The target is glutamine-hydrolyzing GMP synthase from Rhodobacterales, possibly a single domain of it.

Target sequence: MKIGILQAGHTPDEMRPQTENYGGLCAALLDGHGFKFDVFSVVNEQFPKDEFQADAWLITGSRHGVYEDLPFIKPLKALILRIVAAKKPLVGICFGHQIIAQTMGGHVEKFSGGWSIGLTDYQFEGQKVRINAWHQDQVVTLPPKARCTGSNGFCKYAFLEYEDAIFSLQAHPEFDSAFIHGLIQFRGKKNVPQTLLETAQSKLSDPNSNDILAEKIAAFFKSKAG

Starting minibinder: SRRDRVDDALERELDRWLRGASPGERREMLDVRLPFVLLKILNFFHRVARRLERNGGTLSPEQRRRDAREFRRLMRKLRRTLRKMQQ

Predicted structure:
Amino acid sequence: MKIGILQAGHTPDEMRPQTENYGGLCAALLDGHGFKFDVFSVVNEQFPKDEFQADAWLITGSRHGVYEDLPFIKPLKALILRIVAAKKPLVGICFGHQIIAQTMGGHVEKFSGGWSIGLTDYQFEGQKVRINAWHQDQVVTLPPKARCTGSNGFCKYAFLEYEDAIFSLQAHPEFDSAFIHGLIQFRGKKNVPQTLLETAQSKLSDPNSNDILAEKIAAFFKSKAG
Amino acid sequence: SRRDRVDDALERELDRWLRGASPGERREMLDVRLPFVLLKILNFFHRVARRLERNGGTLSPEQRRRDAREFRRLMRKLRRTLRKMQQ
Repeated sequence: MKIGILQAGHTPDEMRPQTENYGGLCAALLDGHGFKFDVFSVVNEQFPKDEFQADAWLITGSRHGVYEDLPFIKPLKALILRIVAAKKPLVGICFGHQIIAQTMGGHVEKFSGGWSIGLTDYQFEGQKVRINAWHQDQVVTLPPKARCTGSNGFCKYAFLEYEDAIFSLQAHPEFDSAFIHGLIQFRGKKNVPQTLLETAQSKLSDPNSNDILAEKIAAFFKSKAG
Repeated sequence: SRRDRVDDALERELDRWLRGASPGERREMLDVRLPFVLLKILNFFHRVARRLERNGGTLSPEQRRRDAREFRRLMRKLRRTLRKMQQ
């Protein structure tokens, strides 16, 4: 099965020599499940020819908000609708979670309650999972064809499943503690309150549930592909 | 033992780098690059431990080979990071 990864942003330049870009992080998350990956840097207006260039699709995170007037946003929303019309499975992570929700009739805003940063607890499908977060924007209005499958006290619509073979989450199962360490060093100092950075740093050695989410995403792709 | 010699060599390389690095180079390596690699290794051990717990203390031959390859890759990355500290 070929997964098309729609890379909607770039990891910090300072980290790229040591880490993958967002597309590579998502491919590494799903390694060992028999997938092949093609990465399309839609943030740089490098789109797939059409929605049939892959068997299933994944939209990555980004530093951008879905409400920004950027050249790639409208074409990406149009591609989402074509993927849905073609009945292809779609997964969204962070920005991908948000742009799918906005496209499908929900609403995204910069959350007045601030940031969620670092290893964070969620309830997902009746169990507790611990996944790294790095966001201020969140989905605040549920899309009509979506149901919430996970949340916490800060992020009400943290996990969404749609009638149209879409699964998405706000947190980053593709981020391990090494990546969060890098974000603290290269992005956190400018925009994130110091107390949140210190809390995130204190949890860097704690185990996460990334493998549980990787298995969920892989099973979702396999079960929904026709 | 051979293990003790490898550990001693790595310690000597770190010591040489720390003595020769500028304050800015020392801060970047100690605060960013080295912790990054060490956290990757810790994350790997957390994943292996969780797989063993979920699988009743066993791993398939294929999983063992994948884990062995990843461990060797991380050790090579650690060694490269330590060698760059000599520059």

Every structure and outcome here is computed rather than measured, so real binding may differ.

## Position 36

What happens when the binder's second helix takes the swap F36M? Predicted affinity is essentially unchanged, and the starting design remains the current lead. F36 rests against the target's Q18, T19 and A178, whereas methionine keeps only A178. Binder R33 now reaches Q18, which may offset the loss of the ring.

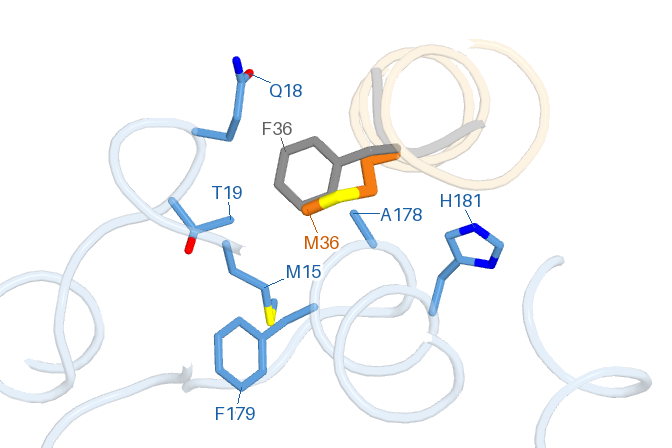
F36M near target Q18, T19 and A178, with the old side chain gray, the new one orange and target residues blue. The close-ups each come from a single predicted structure, whose polar contacts are dashed; the description keeps to bonds found in a majority of the models.

## Positions 43 and 47

How does N43R/R47H fare on the same helix? It is expected to hurt, and the variant cannot be placed reliably on the target. Binder N43 had hydrogen-bonded to target S177, while R47 had no consistent partner. Arginine may be too long for the site at 43, though either swap could be responsible.

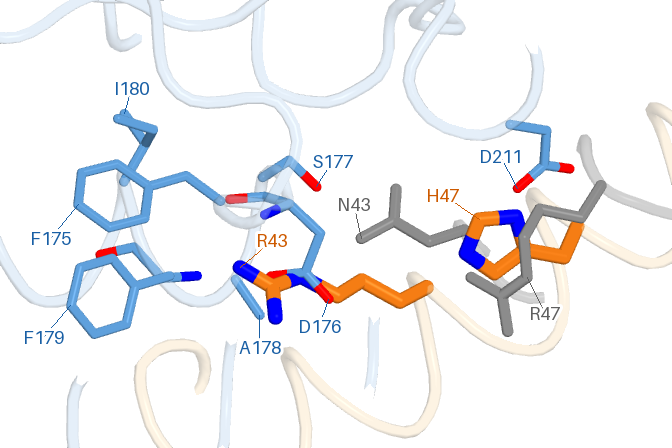
N43R/R47H laid onto the earlier design's pose, near target D176, S177 and D211.

## Positions 42 and 54

What about L42K/R54S? This variant underperforms in silico, with no dependable binding arrangement. Binder L42 lay against target S205, and R54 formed a salt bridge with target E215. One swap puts a charge at a packing contact and the other removes a charged partner, so either might cost something.

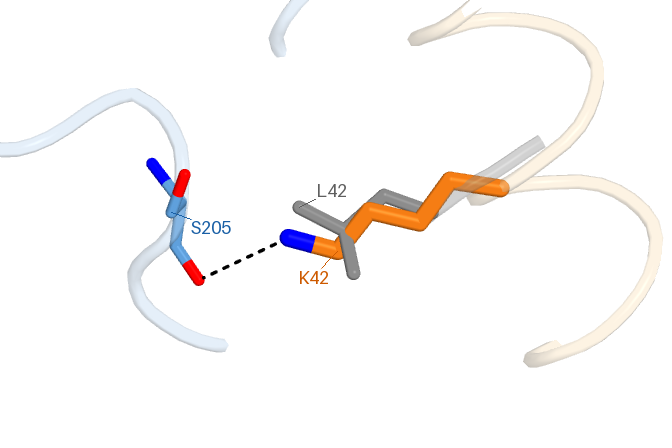
L42K beside target S205.

## Positions 40 and 46

Where does K40N/H46Y take the design? Predicted affinity decreases, and the docking becomes uncertain. Binder K40 touched target A178 and paired with D176, a salt bridge that neutral asparagine cannot make. Binder H46 sat against the target loop at D206 and P207, where tyrosine would need more room. The two effects cannot be separated.

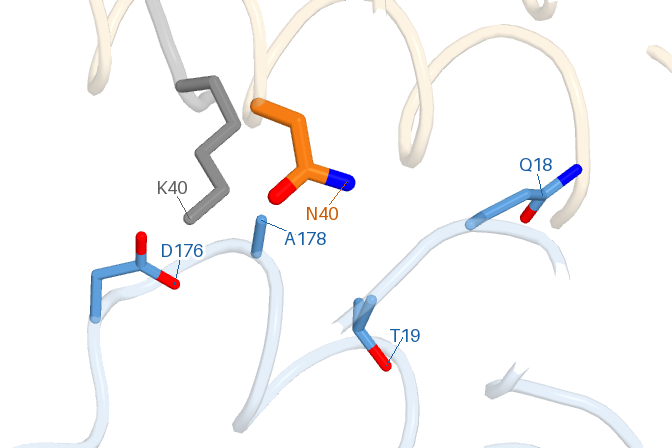
K40N near target D176 and A178.

## Positions 43 and 50

What does N43Q/R50S do? It is predicted to diminish binding, leaving no trustworthy complex. Glutamine lengthens the side chain that hydrogen-bonded to target S177. Serine removes the arginine that reached both the backbone of target N208 and the carboxylate of D211. This variant alone cannot say which matters.

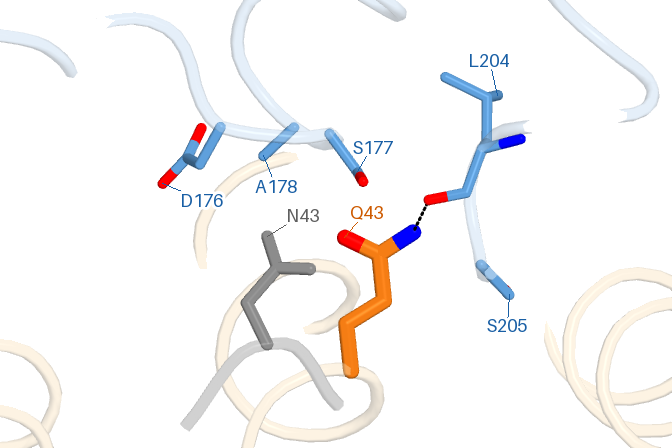
N43Q near target D176, S177 and A178.

## Methionine at 39

Does the single swap L39M make a difference? It is expected to reduce affinity, and the binder's placement is no longer reliable. L39, on the second helix, nestles among target S177, A178, H181 and L204. Methionine is also hydrophobic, but its longer, unbranched chain may fit that space poorly.

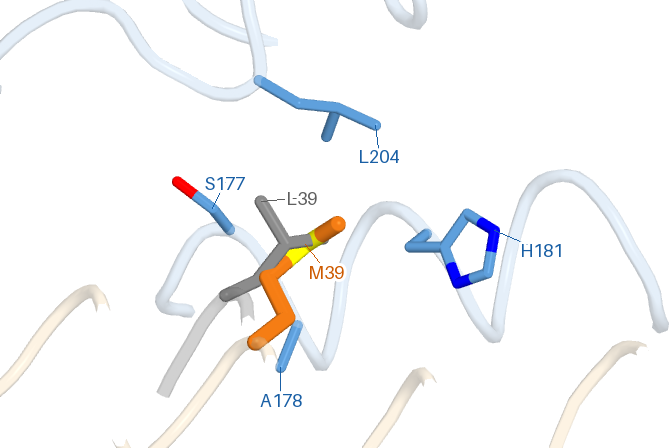
L39M among target S177, A178, H181 and L204.

## Valine at 39

And what of L39V? It too underperforms in silico, without a convincing docked structure. Valine is branched but shorter, and probably cannot span leucine's contacts from target S177 to L204. Together, the two variants suggest that this site selects for shape as well as hydrophobicity.

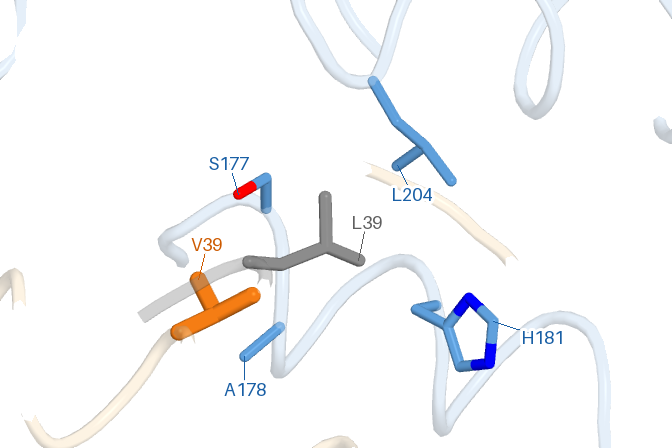
L39V with target S177, A178, H181 and L204.

## Glutamine at 43

How does N43Q behave by itself? It is expected to hurt, again leaving the binding arrangement unresolved. The amide is retained, but an extra methylene may push it out of position for the hydrogen bond to target S177. This swap could therefore account for the N43Q/R50S result without any contribution from R50S.

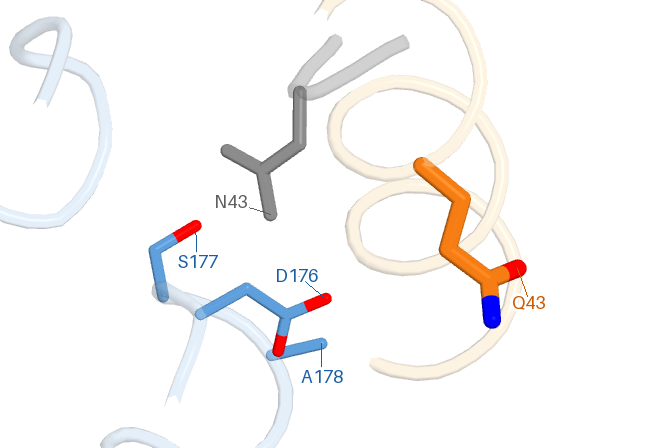
N43Q laid onto the earlier design's pose, beside target D176, S177 and A178.

## Position 32

What follows from V32F, early in the second helix? It is predicted to boost binding greatly, and the variant becomes the current lead. Valine touched target Q185 and F186. Phenylalanine gives up Q185 but keeps F186 and adds M15, Q18, H181 and G182. The ring bridges two target helices and probably fills space that valine left empty, helped by G182's lack of a side chain.

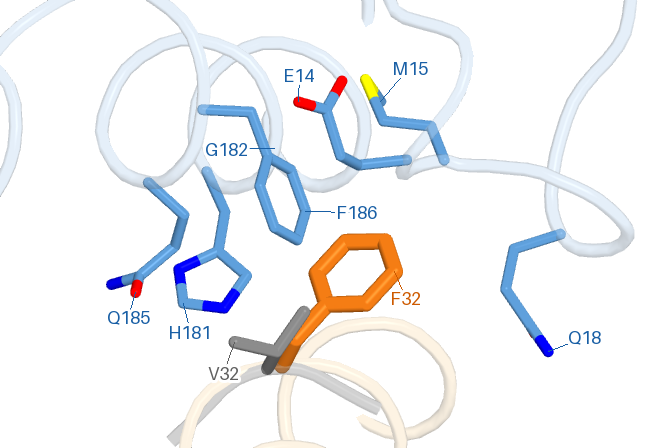
V32F among target M15, Q18, H181, G182 and F186.

## Histidine at 43, lysine at 47

With F32 in place, how does N43H/R47K compare? Predicted affinity decreases. In the current lead, binder N43 hydrogen-bonds to target D176 and S177. Histidine keeps S177 and reaches the backbone of L204, but loses D176. Lysine touches target D211 just as arginine did, while binder R54 loses its salt bridge to E215. The larger ring may shift the helix, though neither swap is isolated.

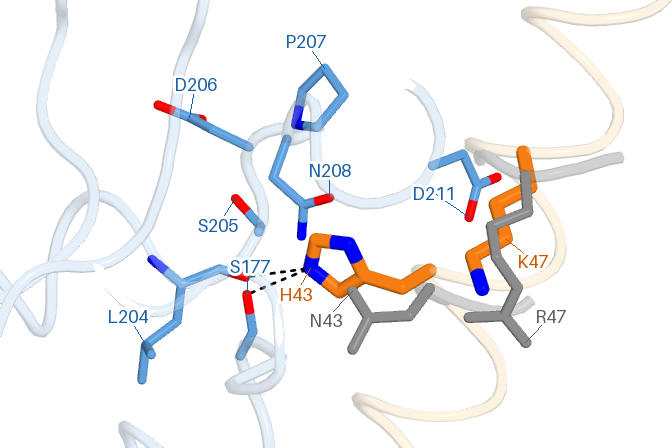
N43H/R47K near target S177, L204 and D211.

## Positions 10 and 43

What comes of L10A/N43D, one swap in each of the first two helices? The variant outperforms the current lead in silico by a wide margin and replaces it. Binder L10 had no regular contact, and alanine only grazes target P17. D43 gives up asparagine's hydrogen bonds and sits near target D176, a like charge, so the local contacts do not explain the gain.

Elsewhere the first helix engages: binder R2 and R3 form salt bridges with target E20 and D31, respectively, and binder V6 touches E20. These may outweigh losses such as F32's contact with target M15. Neither swap can be credited alone.

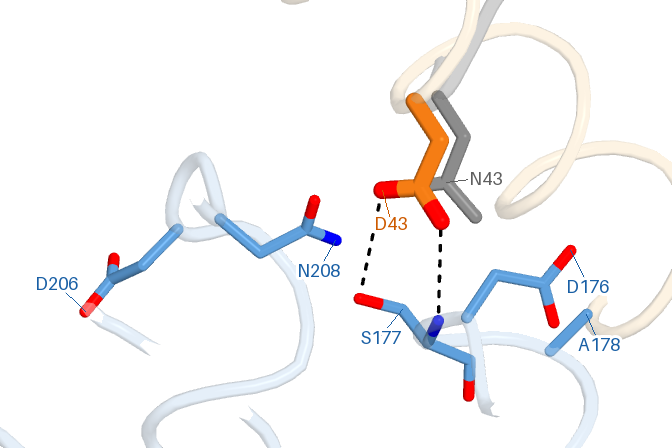
N43D near target D176, S177 and A178.

## Position 14

What is the effect of L14D in the first helix? It is expected to reduce affinity. Binder L14 lies against the nonpolar ring of target P17, whereas aspartate merely brushes P17 and Q18. Binder F32 also loses Q18. A short, charged side chain is probably a poor cover for proline, and new contacts from binder R2, A10 and R33 apparently do not compensate.

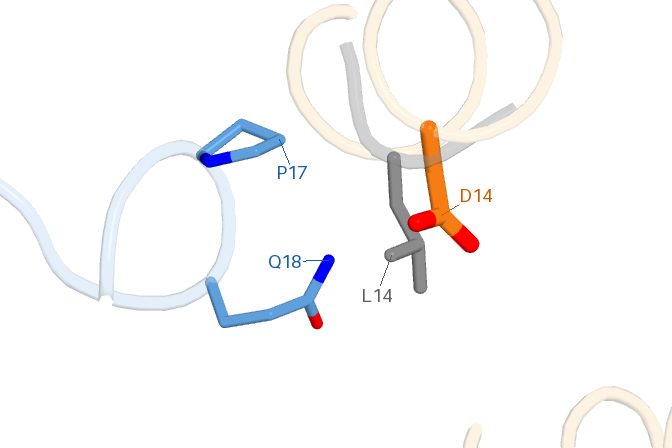
L14D beside target P17 and Q18.

## Positions 32 and 50

How does F32I/R50S perform? Predicted affinity decreases sharply. Isoleucine retains the backbone hydrogen bond to target H181 and the contact with F186, but loses the ring's packing against Q18, H181, G182 and Q185. Serine drops R50's links to target N208, D211 and I212, although binder R51 picks up D211. Given the V32F result, the missing ring is the likelier cause.

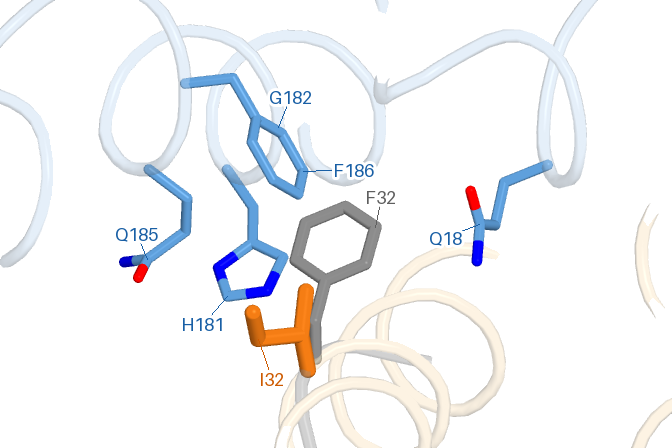
F32I among target Q18, H181, G182, Q185 and F186.

## Positions 22 and 50

What if the pair is S22T/R50S? Predicted affinity holds about level, and the current lead stays. Binder position 22 is in a loop and has no lasting target contact with either side chain. S50 again gives up arginine's hydrogen bond, salt bridge and packing, so those contacts appear dispensable here. That strengthens the case against isoleucine in the previous variant.

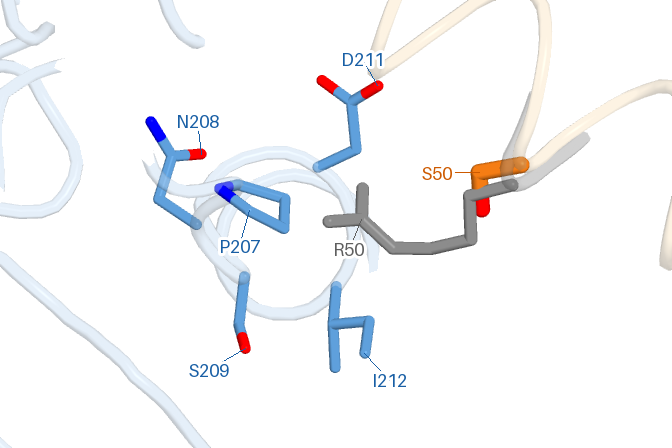
R50S near target N208, D211 and I212.

## Positions 13 and 14

How does the first helix respond to E13D/L14Q? The pair is predicted to diminish binding. Binder E13 and L14 both lean on target P17. The shorter aspartate loses touch, glutamine only skims P17 and Q18, and binder R33 loses its hydrogen bond to Q18. As with L14D, poorer coverage of the proline is a plausible cause, though the swaps may share the blame.

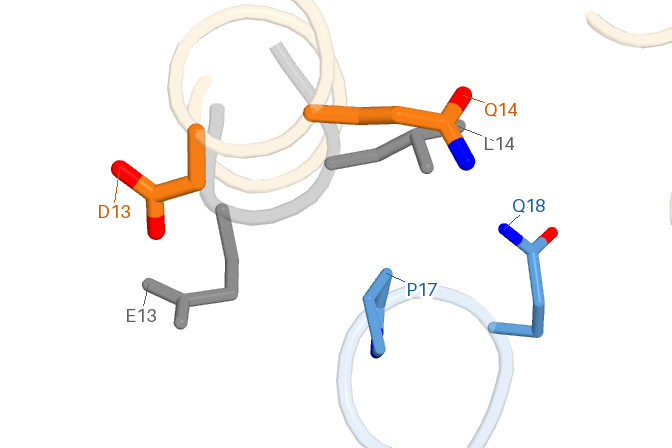
E13D/L14Q beside target P17 and Q18.

## Serine at 43

Binder D43 sits near the negative charge of target D176, so what does D43S do? It is expected to hurt badly. Serine removes the like-charge pairing but makes only faint contact with D176 and S177. Farther away, binder R2 loses target E20, L14 loses P17 and F32 loses Q185. Aspartate may help set the binder's overall seating, though its own contacts do not show how.

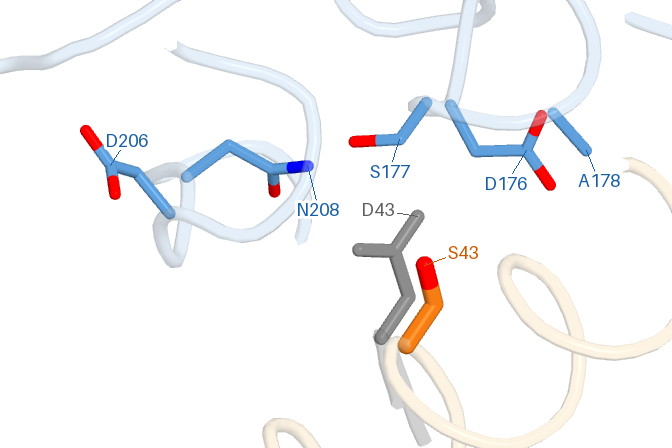
D43S near target D176, S177 and A178.

## Serine at 43, phenylalanine at 50

Where does D43S/R50F land? It underperforms heavily in silico. F50 trades arginine's polar bonds for packing against target D211, I212 and E215, and S43 again hardly meets the target. Binder R2, R3 and V6 lose their contacts with target E20 and D31. D43S alone gives a similarly large drop, so there is little evidence against phenylalanine itself.

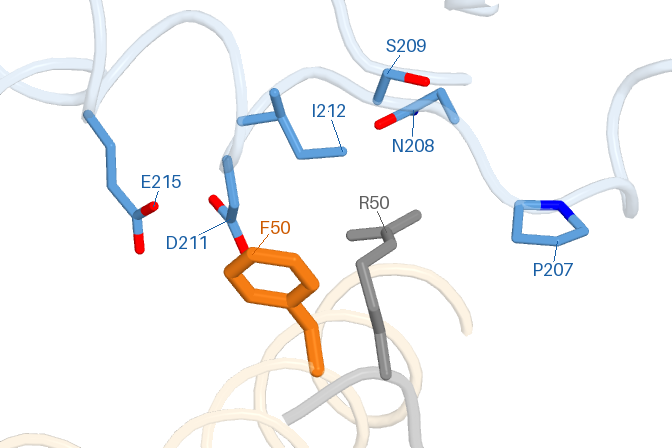
R50F near target D211, I212 and E215.

## Positions 6 and 17

What does V6D/W17R change in the first helix? Predicted affinity stays about the same, so the swaps are not carried forward. Binder V6 touched target E20; aspartate brings a like charge there, and binder R2 loses its salt bridge to E20. R17 keeps tryptophan's contact with target P17 and adds a salt bridge and a backbone hydrogen bond to target D13. The gains and losses may cancel.

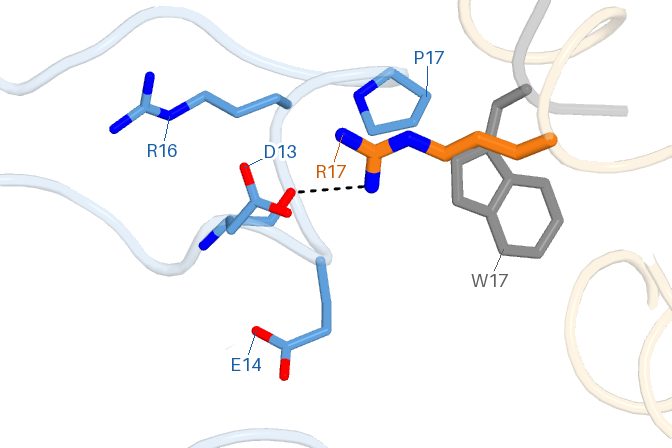
W17R near target D13 and P17.

## What the predictions favor

Which design comes out best overall? It is L10A/V32F/N43D, which far outperforms the start in silico and has a confidently predicted interface.

Final sequence: SRRDRVDDAAERELDRWLRGASPGERREMLDFRLPFVLLKILDFFHRVARRLERNGGTLSPEQRRRDAREFRRLMRKLRRTLRKMQQ

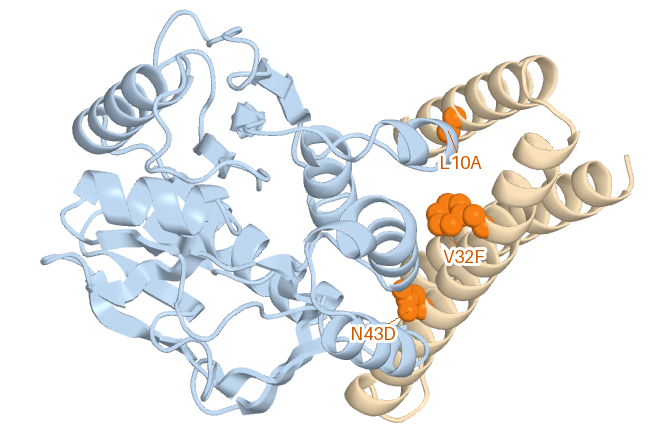
The final complex, with the target pale blue, the binder pale orange and the side chains that differ from the start as orange spheres.

What, then, does this target want from a binder? The predictions favor a second helix anchored by an aromatic ring at 32, lying between target Q18 and the H181 to F186 stretch, and by leucine at 39, against S177, A178, H181 and L204. At 43 they favor aspartate, in the company of A10, despite nearby target D176. On the first helix they favor nonpolar leucine at 14 against target P17, and the best design also pairs R2 and R3 with target E20 and D31.

The choices to avoid are valine or isoleucine at 32, methionine or valine at 39, polar replacements at 14, and serine or glutamine at 43. Arginine and histidine at 43 also look unfavorable, and K40, L42, H46 and R54 seem worth keeping, but that evidence comes only from paired swaps. Positions 36 and 50 appear more forgiving, a reminder that a visible contact need not add much to predicted affinity.